# Fitting a minibinder to a strand edge on a UbiC-associated domain

An exposed β-strand offers hydrogen bonds to almost any backbone that lines up with it. The chemical problem is to find side chains that also suit its surroundings, where greasy and charged groups lie close together. Here the strand belonged to the UbiC transcription regulator-associated domain-containing protein of Rhodovulum sulfidophilum.

Target sequence: MLREIAPPPGPVAARLHLSGGETMLHVQSLHLADGAPHMFEDRWIVVDTVPAITGADLTRLSPNEWLVRESPYTHGTMEFQAVAAGAAAGPLACAPTDPVLSILRITWMHEAAITHVQEYFTPAFRMGLEL

Starting minibinder: GDTVVWTATAQVDKDEPSVRAAARLIIDYFERTDAGEGWELVIRKVEPDADDNGKVTVTIEAERRR

The binder's first strand paired with the target's backbone from T74 to F80, while its helix lay against the target's M78 and F80. A script chose mutations in the binder, and each variant was compared with the best so far, the working design. All structures and binding effects described here were computed, and none was measured in a laboratory.

## 1. R20->W/L25->N/F30->Y

In the binder's helix, R20 touched the target's L131, L25 met its F80, L101 and M127, and F30 rested on its M78. Predicted binding was much weaker, and no reliable complex emerged. Adding polar groups at positions 25 and 30 may have spoiled hydrophobic contacts, though the tryptophan could also have been responsible.

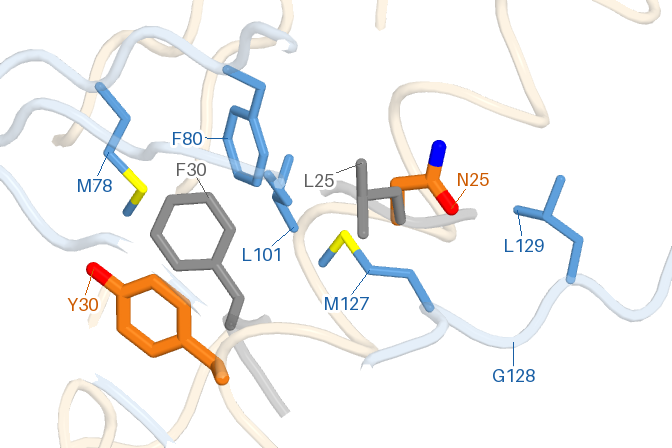
L25->N/F30->Y near the target's M78, F80, L101 and M127, with old side chains gray, new ones orange and target residues blue. Throughout, dashed lines are the polar contacts of just the one model drawn; the description keeps to bonds found in a majority of the models.

## 2. R20->L/I26->V

The binder's R20 contacted the target's L131, and its I26 leaned on the target's F80. This variant underperformed badly in silico, leaving its position on the target uncertain. Valine is a carbon shorter than isoleucine and may have left a gap, but the loss of arginine could equally have mattered.

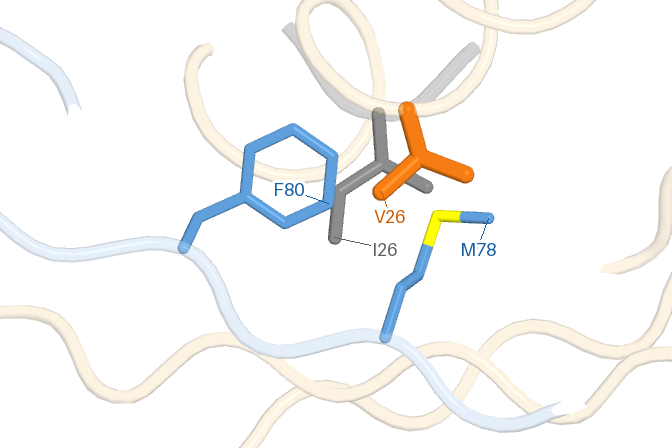
I26->V beside the target's M78 and F80.

## 3. R24->I/A35->S

Helix residue R24 only grazed the target's G128 and L129, while loop residue A35 had no lasting contact. Predicted binding was essentially unchanged. I24 settled against the target's L129 and S35 stayed clear, so an added hydrophobic contact did not guarantee a gain. The starting sequence remained the working design.

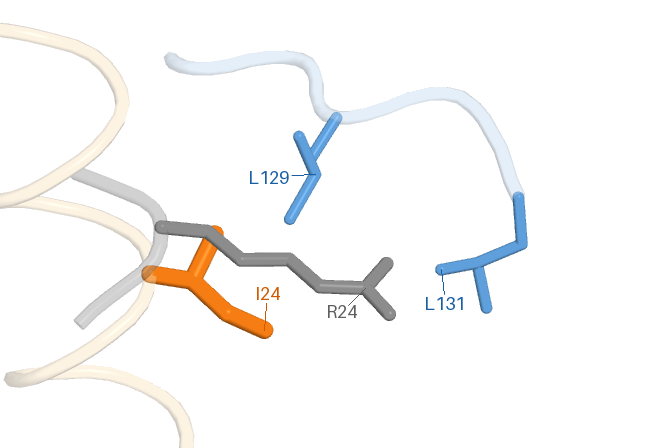
R24->I near the target's L129 and L131.

## 4. I26->K

This mutation changed only the helix isoleucine that touched the target's F80. It was predicted to impair binding severely, and the binder could not be placed with confidence. Lysine probably brought a charge into a hydrophobic spot, where shedding its water would be costly.

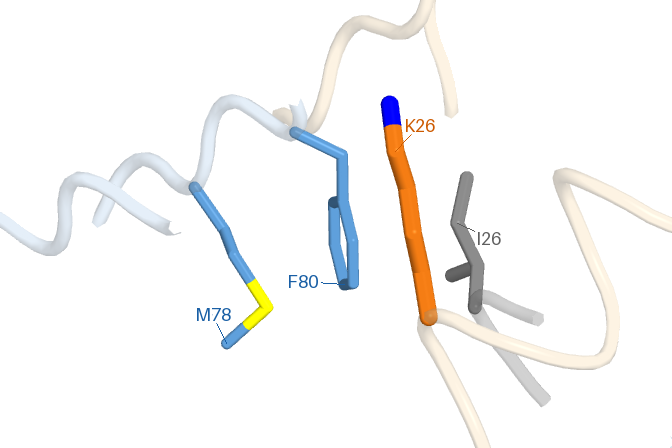
I26->K with the target's M78 and F80.

## 5. A10->V/A35->Q

On the binder's first strand, A10 brushed the target's F80, whereas A35 sat away from the target. The variant was expected to be a weaker binder, and its binding mode was unresolved. Valine may have crowded the aromatic ring, although its effect could not be separated from the glutamine's.

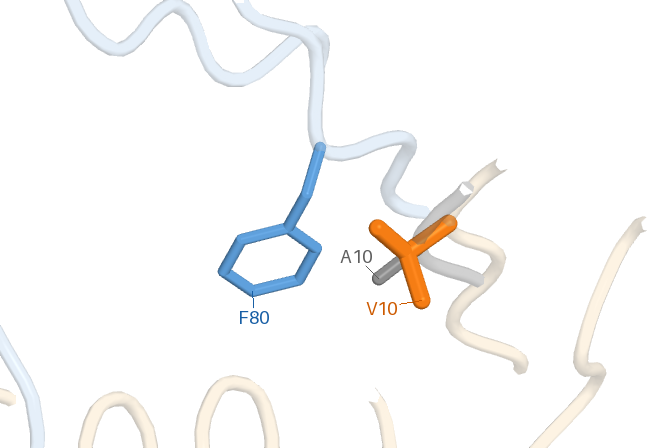
A10->V next to the target's F80.

## 6. W6->F/A35->F

Strand residue W6 hydrogen-bonded to the target's Y73 and lay across its Y73, G76, T77, M78 and T107. A35 had no steady partner. The predicted effect was positive, and this became the working design.

F6 gave up the hydrogen bond and the T77 contact but kept the rest. F35 reached the target's M78, and the binder's V4 gained the target's T74. A better fit for the smaller ring or extra cover for the methionine could each explain the gain.

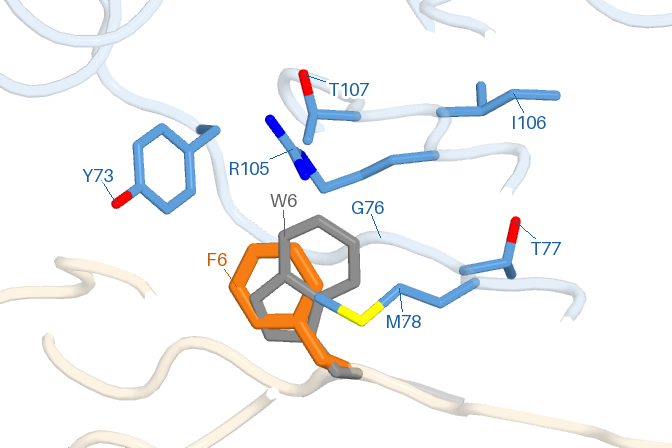
W6->F among the target's Y73, G76, T77, M78 and T107.

## 7. I26->R

Arginine replaced the binder's isoleucine beside the target's F80. Predicted binding fell sharply, with no trustworthy arrangement of the chains. Together with the lysine and valine variants, this suggested that the position needed an uncharged side chain of sufficient bulk.

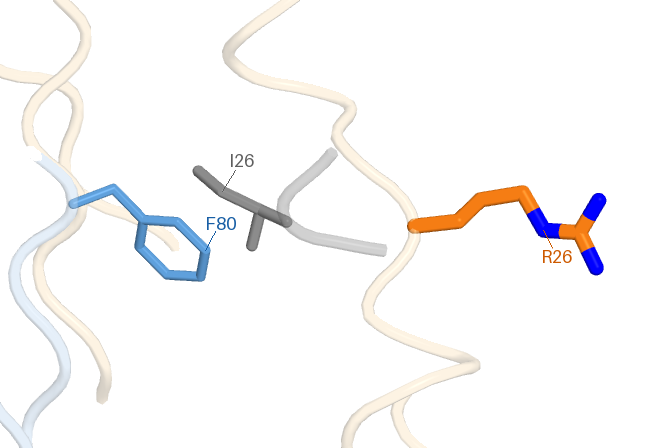
I26->R near the target's F80, with the variant overlaid on the earlier design's pose.

## 8. D34->F

At the end of the binder's helix, D34 made only glancing contact with the target's N64 and V68. The variant outperformed the working design in silico and replaced it.

F34 nestled against the target's V68, Y73 and M78. The binder's F35 shifted from the target's M78 to E65, its F6 gained the target's H75, and its T33 formed a backbone hydrogen bond with the target's N64. This mutation earned the credit alone, probably because a ring suited these largely nonpolar neighbors better than a carboxylate did.

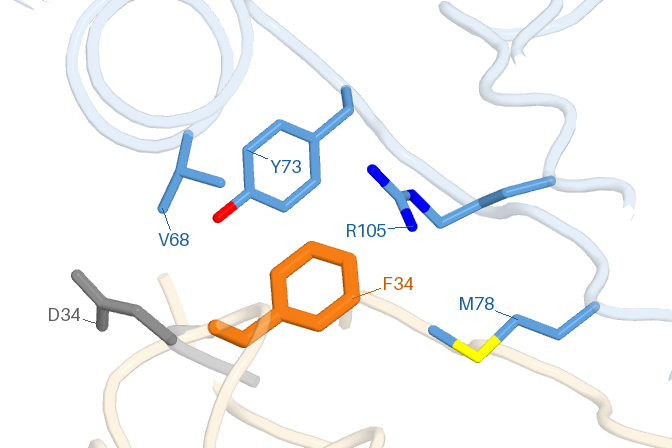
D34->F amid the target's V68, Y73, M78 and R105.

## 9. A22->M/W39->V/D49->S

None of these binder residues, in the helix, a loop and the second strand respectively, touched the target consistently. Predicted binding was stronger, and all three mutations were carried forward.

Only V39 found steady partners, the target's V68 and R69. The binder's R64 also hydrogen-bonded to the backbone of the target's Y73, while binder residues L25, F34 and F35 lost contact with the target's F80, M78 and E65, respectively. The smaller valine may have let the loop settle on the target's helix, but it was not tested alone.

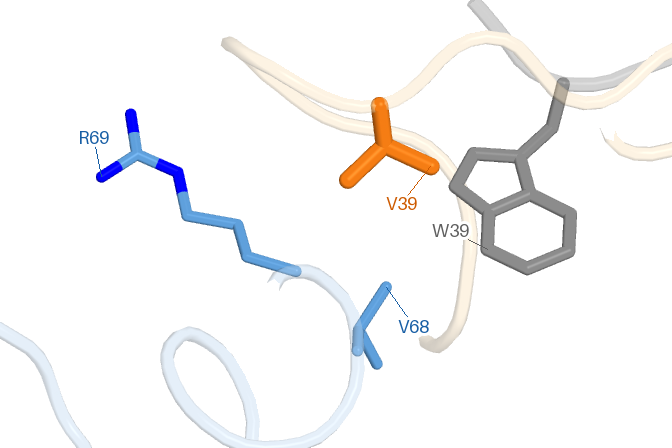
W39->V by the target's V68 and R69, with the old binder overlaid on the new pose.

## 10. E31->R/G36->V/E47->D

E31 in the binder's helix, G36 in the following loop and E47 in the second strand all lacked stable target contacts. The combination was predicted to improve binding and became the working design.

V36 lay against the target's E65 and V68, while R31 and D47 stayed out of contact. The binder's R64 traded its hydrogen bond to the target's Y73 backbone for bonds to the V68 and R69 backbone. Valine plausibly added nonpolar surface and stiffened the loop, though the altered charge may also have helped.

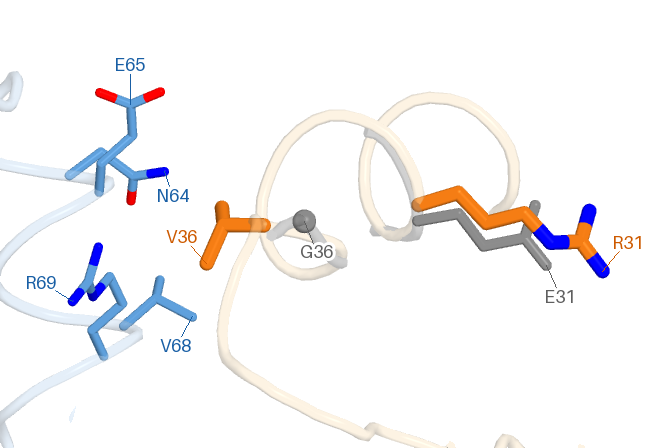
G36->V/E31->R with the target's N64, E65, V68 and R69.

## 11. F6->Q/F34->Q

In the working design, F6 covered the target's Y73, H75, G76 and T107, and F34 now touched its V68 and R105. This variant underperformed in silico.

Both glutamines hydrogen-bonded to the target's Y73. Q6 also touched its G76 and M78 but lacked the H75 and T107 contacts, and Q34 no longer met V68 or R105. The new hydrogen bonds apparently did not repay the loss of aromatic surface, although neither mutation was isolated.

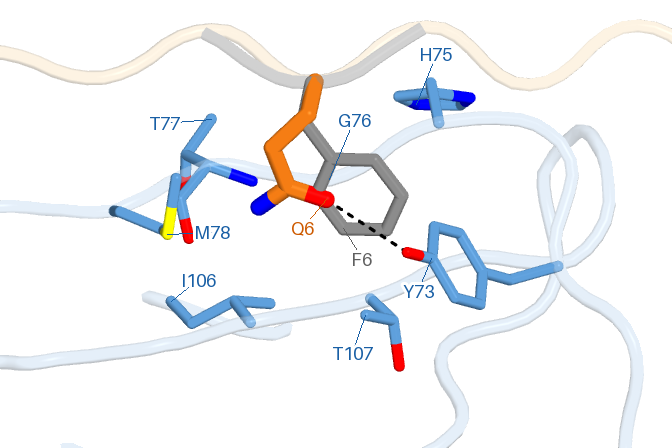
F6->Q near the target's Y73, H75, G76, M78 and T107.

## 12. I27->V/E37->P

Helix residue I27 had no regular target contact, and loop residue E37 skimmed the target's R69. The predicted effect was neutral, so neither mutation was kept. P37 made a backbone hydrogen bond with the target's R69, and the binder's F34 regained the target's Y73, without any evident benefit.

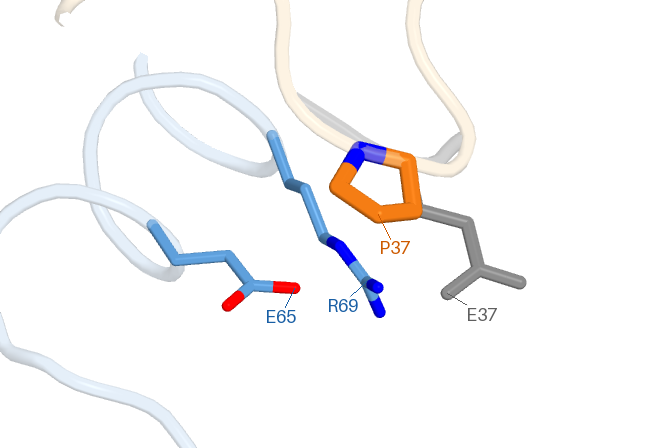
E37->P beside the target's E65 and R69.

## 13. E37->P/A50->V

The binder's E37, at the fringe of the target's R69, was changed along with A50, a second-strand residue off the interface. The variant matched the working design in silico and was set aside. P37 only brushed the target's E65 and R69, and V50 found no partner, suggesting that both positions were peripheral.

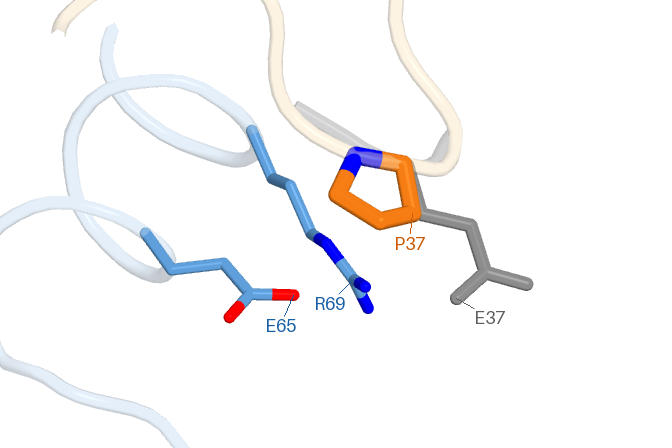
E37->P with the target's E65 and R69 nearby.

## 14. L25->V/E37->P/V42->T

The binder's L25 was again touching the target's F80, E37 grazed the target's R69, and strand residue V42 had no steady contact. Predicted binding stayed about level, and the working design stood. V25 contacted the target's M127 instead, P37 remained marginal and T42 stayed clear. Position 25 seemed able to accept a smaller hydrophobic residue.

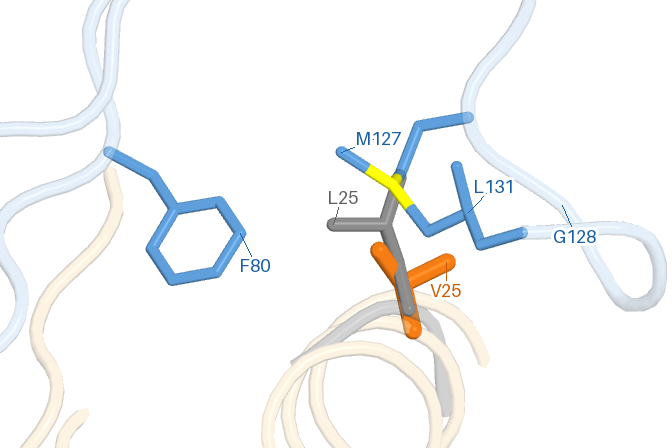
L25->V near the target's F80 and M127.

## 15. V5->I/D28->A/E37->P

The binder's V5 formed backbone hydrogen bonds with the target's T74 and G76. Helix residue D28 was off the interface, and E37 was at its margin. This variant was expected to bind about as well as the working design and was not adopted. I5 kept the same bonds, as might be expected of another strand-friendly, β-branched residue, while A28 and P37 added no firm contact.

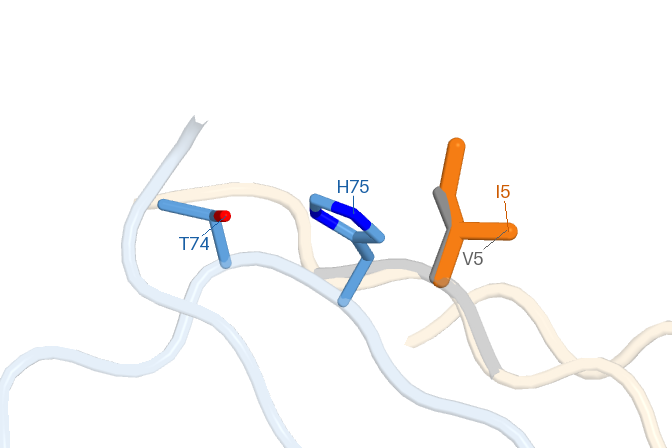
V5->I alongside the target's T74 and H75.

## 16. V5->P/T9->D

Both binder residues paired with the target's backbone, V5 at T74 and G76, and T9 at M78 and F80. The predicted effect was strongly negative, and no dependable complex was obtained. Proline lacks a backbone NH and aspartate is a poor strand former, so either could have disrupted the shared sheet.

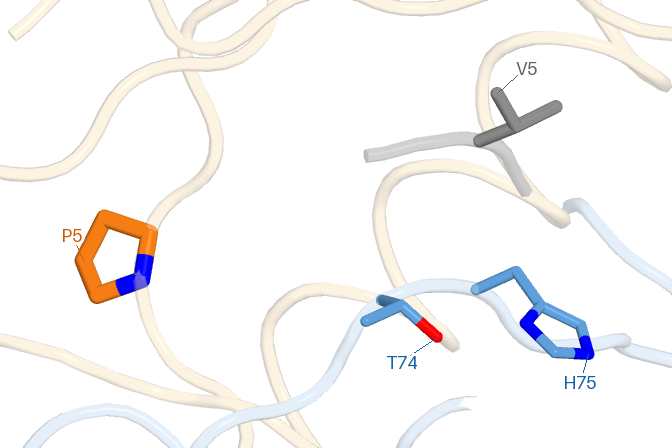
V5->P by the target's T74 and H75, with the variant overlaid on the earlier design's pose.

## 17. A8->I/Y29->W/F34->E

The binder's A8 touched the target's M78. Y29 lay among the target's M78, F80, I103 and E119 and hydrogen-bonded to its R105 and E119, while F34 met its V68 and R105. The variant was expected to be a far weaker binder, and its placement was unreliable. Crowding at position 8, loss of the tyrosine hydroxyl and the return of an acid at position 34 were all plausible causes.

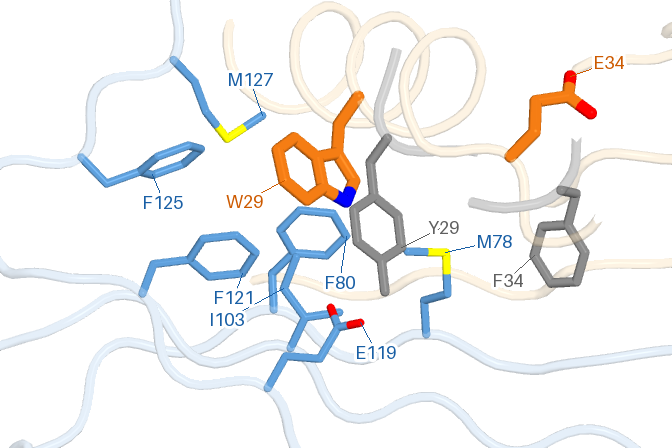
Y29->W/F34->E with the target's M78, F80, I103 and E119.

## What this target wants

The best design was variant 10, which carried W6->F/A22->M/E31->R/D34->F/A35->F/G36->V/W39->V/E47->D/D49->S. Its predicted binding was far stronger than the starting design's, and its interface was modelled with confidence.

Final sequence: GDTVVFTATAQVDKDEPSVRAMARLIIDYFRRTFFVEGVELVIRKVDPSADDNGKVTVTIEAERRR

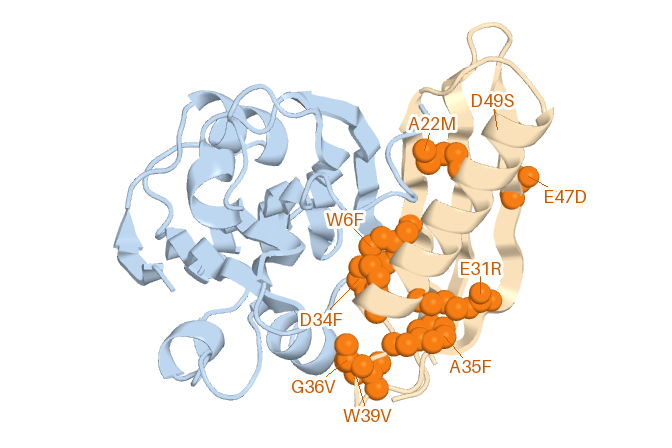
The whole final complex, with the target pale blue, the binder pale orange and side chains that differ from the start as orange spheres.

The predictions favor a regular strand whose backbone at binder positions 5, 7 and 9 pairs with the target's T74 to F80. They favor hydrophobic cover for the target's M78 and F80, supplied by the binder's small A8 and A10 and bulkier L25, I26 and F30. The binder's Y29 adds a ring there and a hydroxyl for the target's R105 and E119.

Toward the target's Y73 and the helix bearing V68, they favor phenylalanine at binder positions 6 and 34 and valine at 36 and 39, with the binder's R64 bonding to the target's backbone. Of these choices, only F34 was tested alone.

The clearest thing to avoid is a positive charge at binder position 26. Combined mutations also argue against strand breakers at 5 and 9, polar replacements at 6, 25, 30 and 34, and extra bulk at 8, 10 and 29.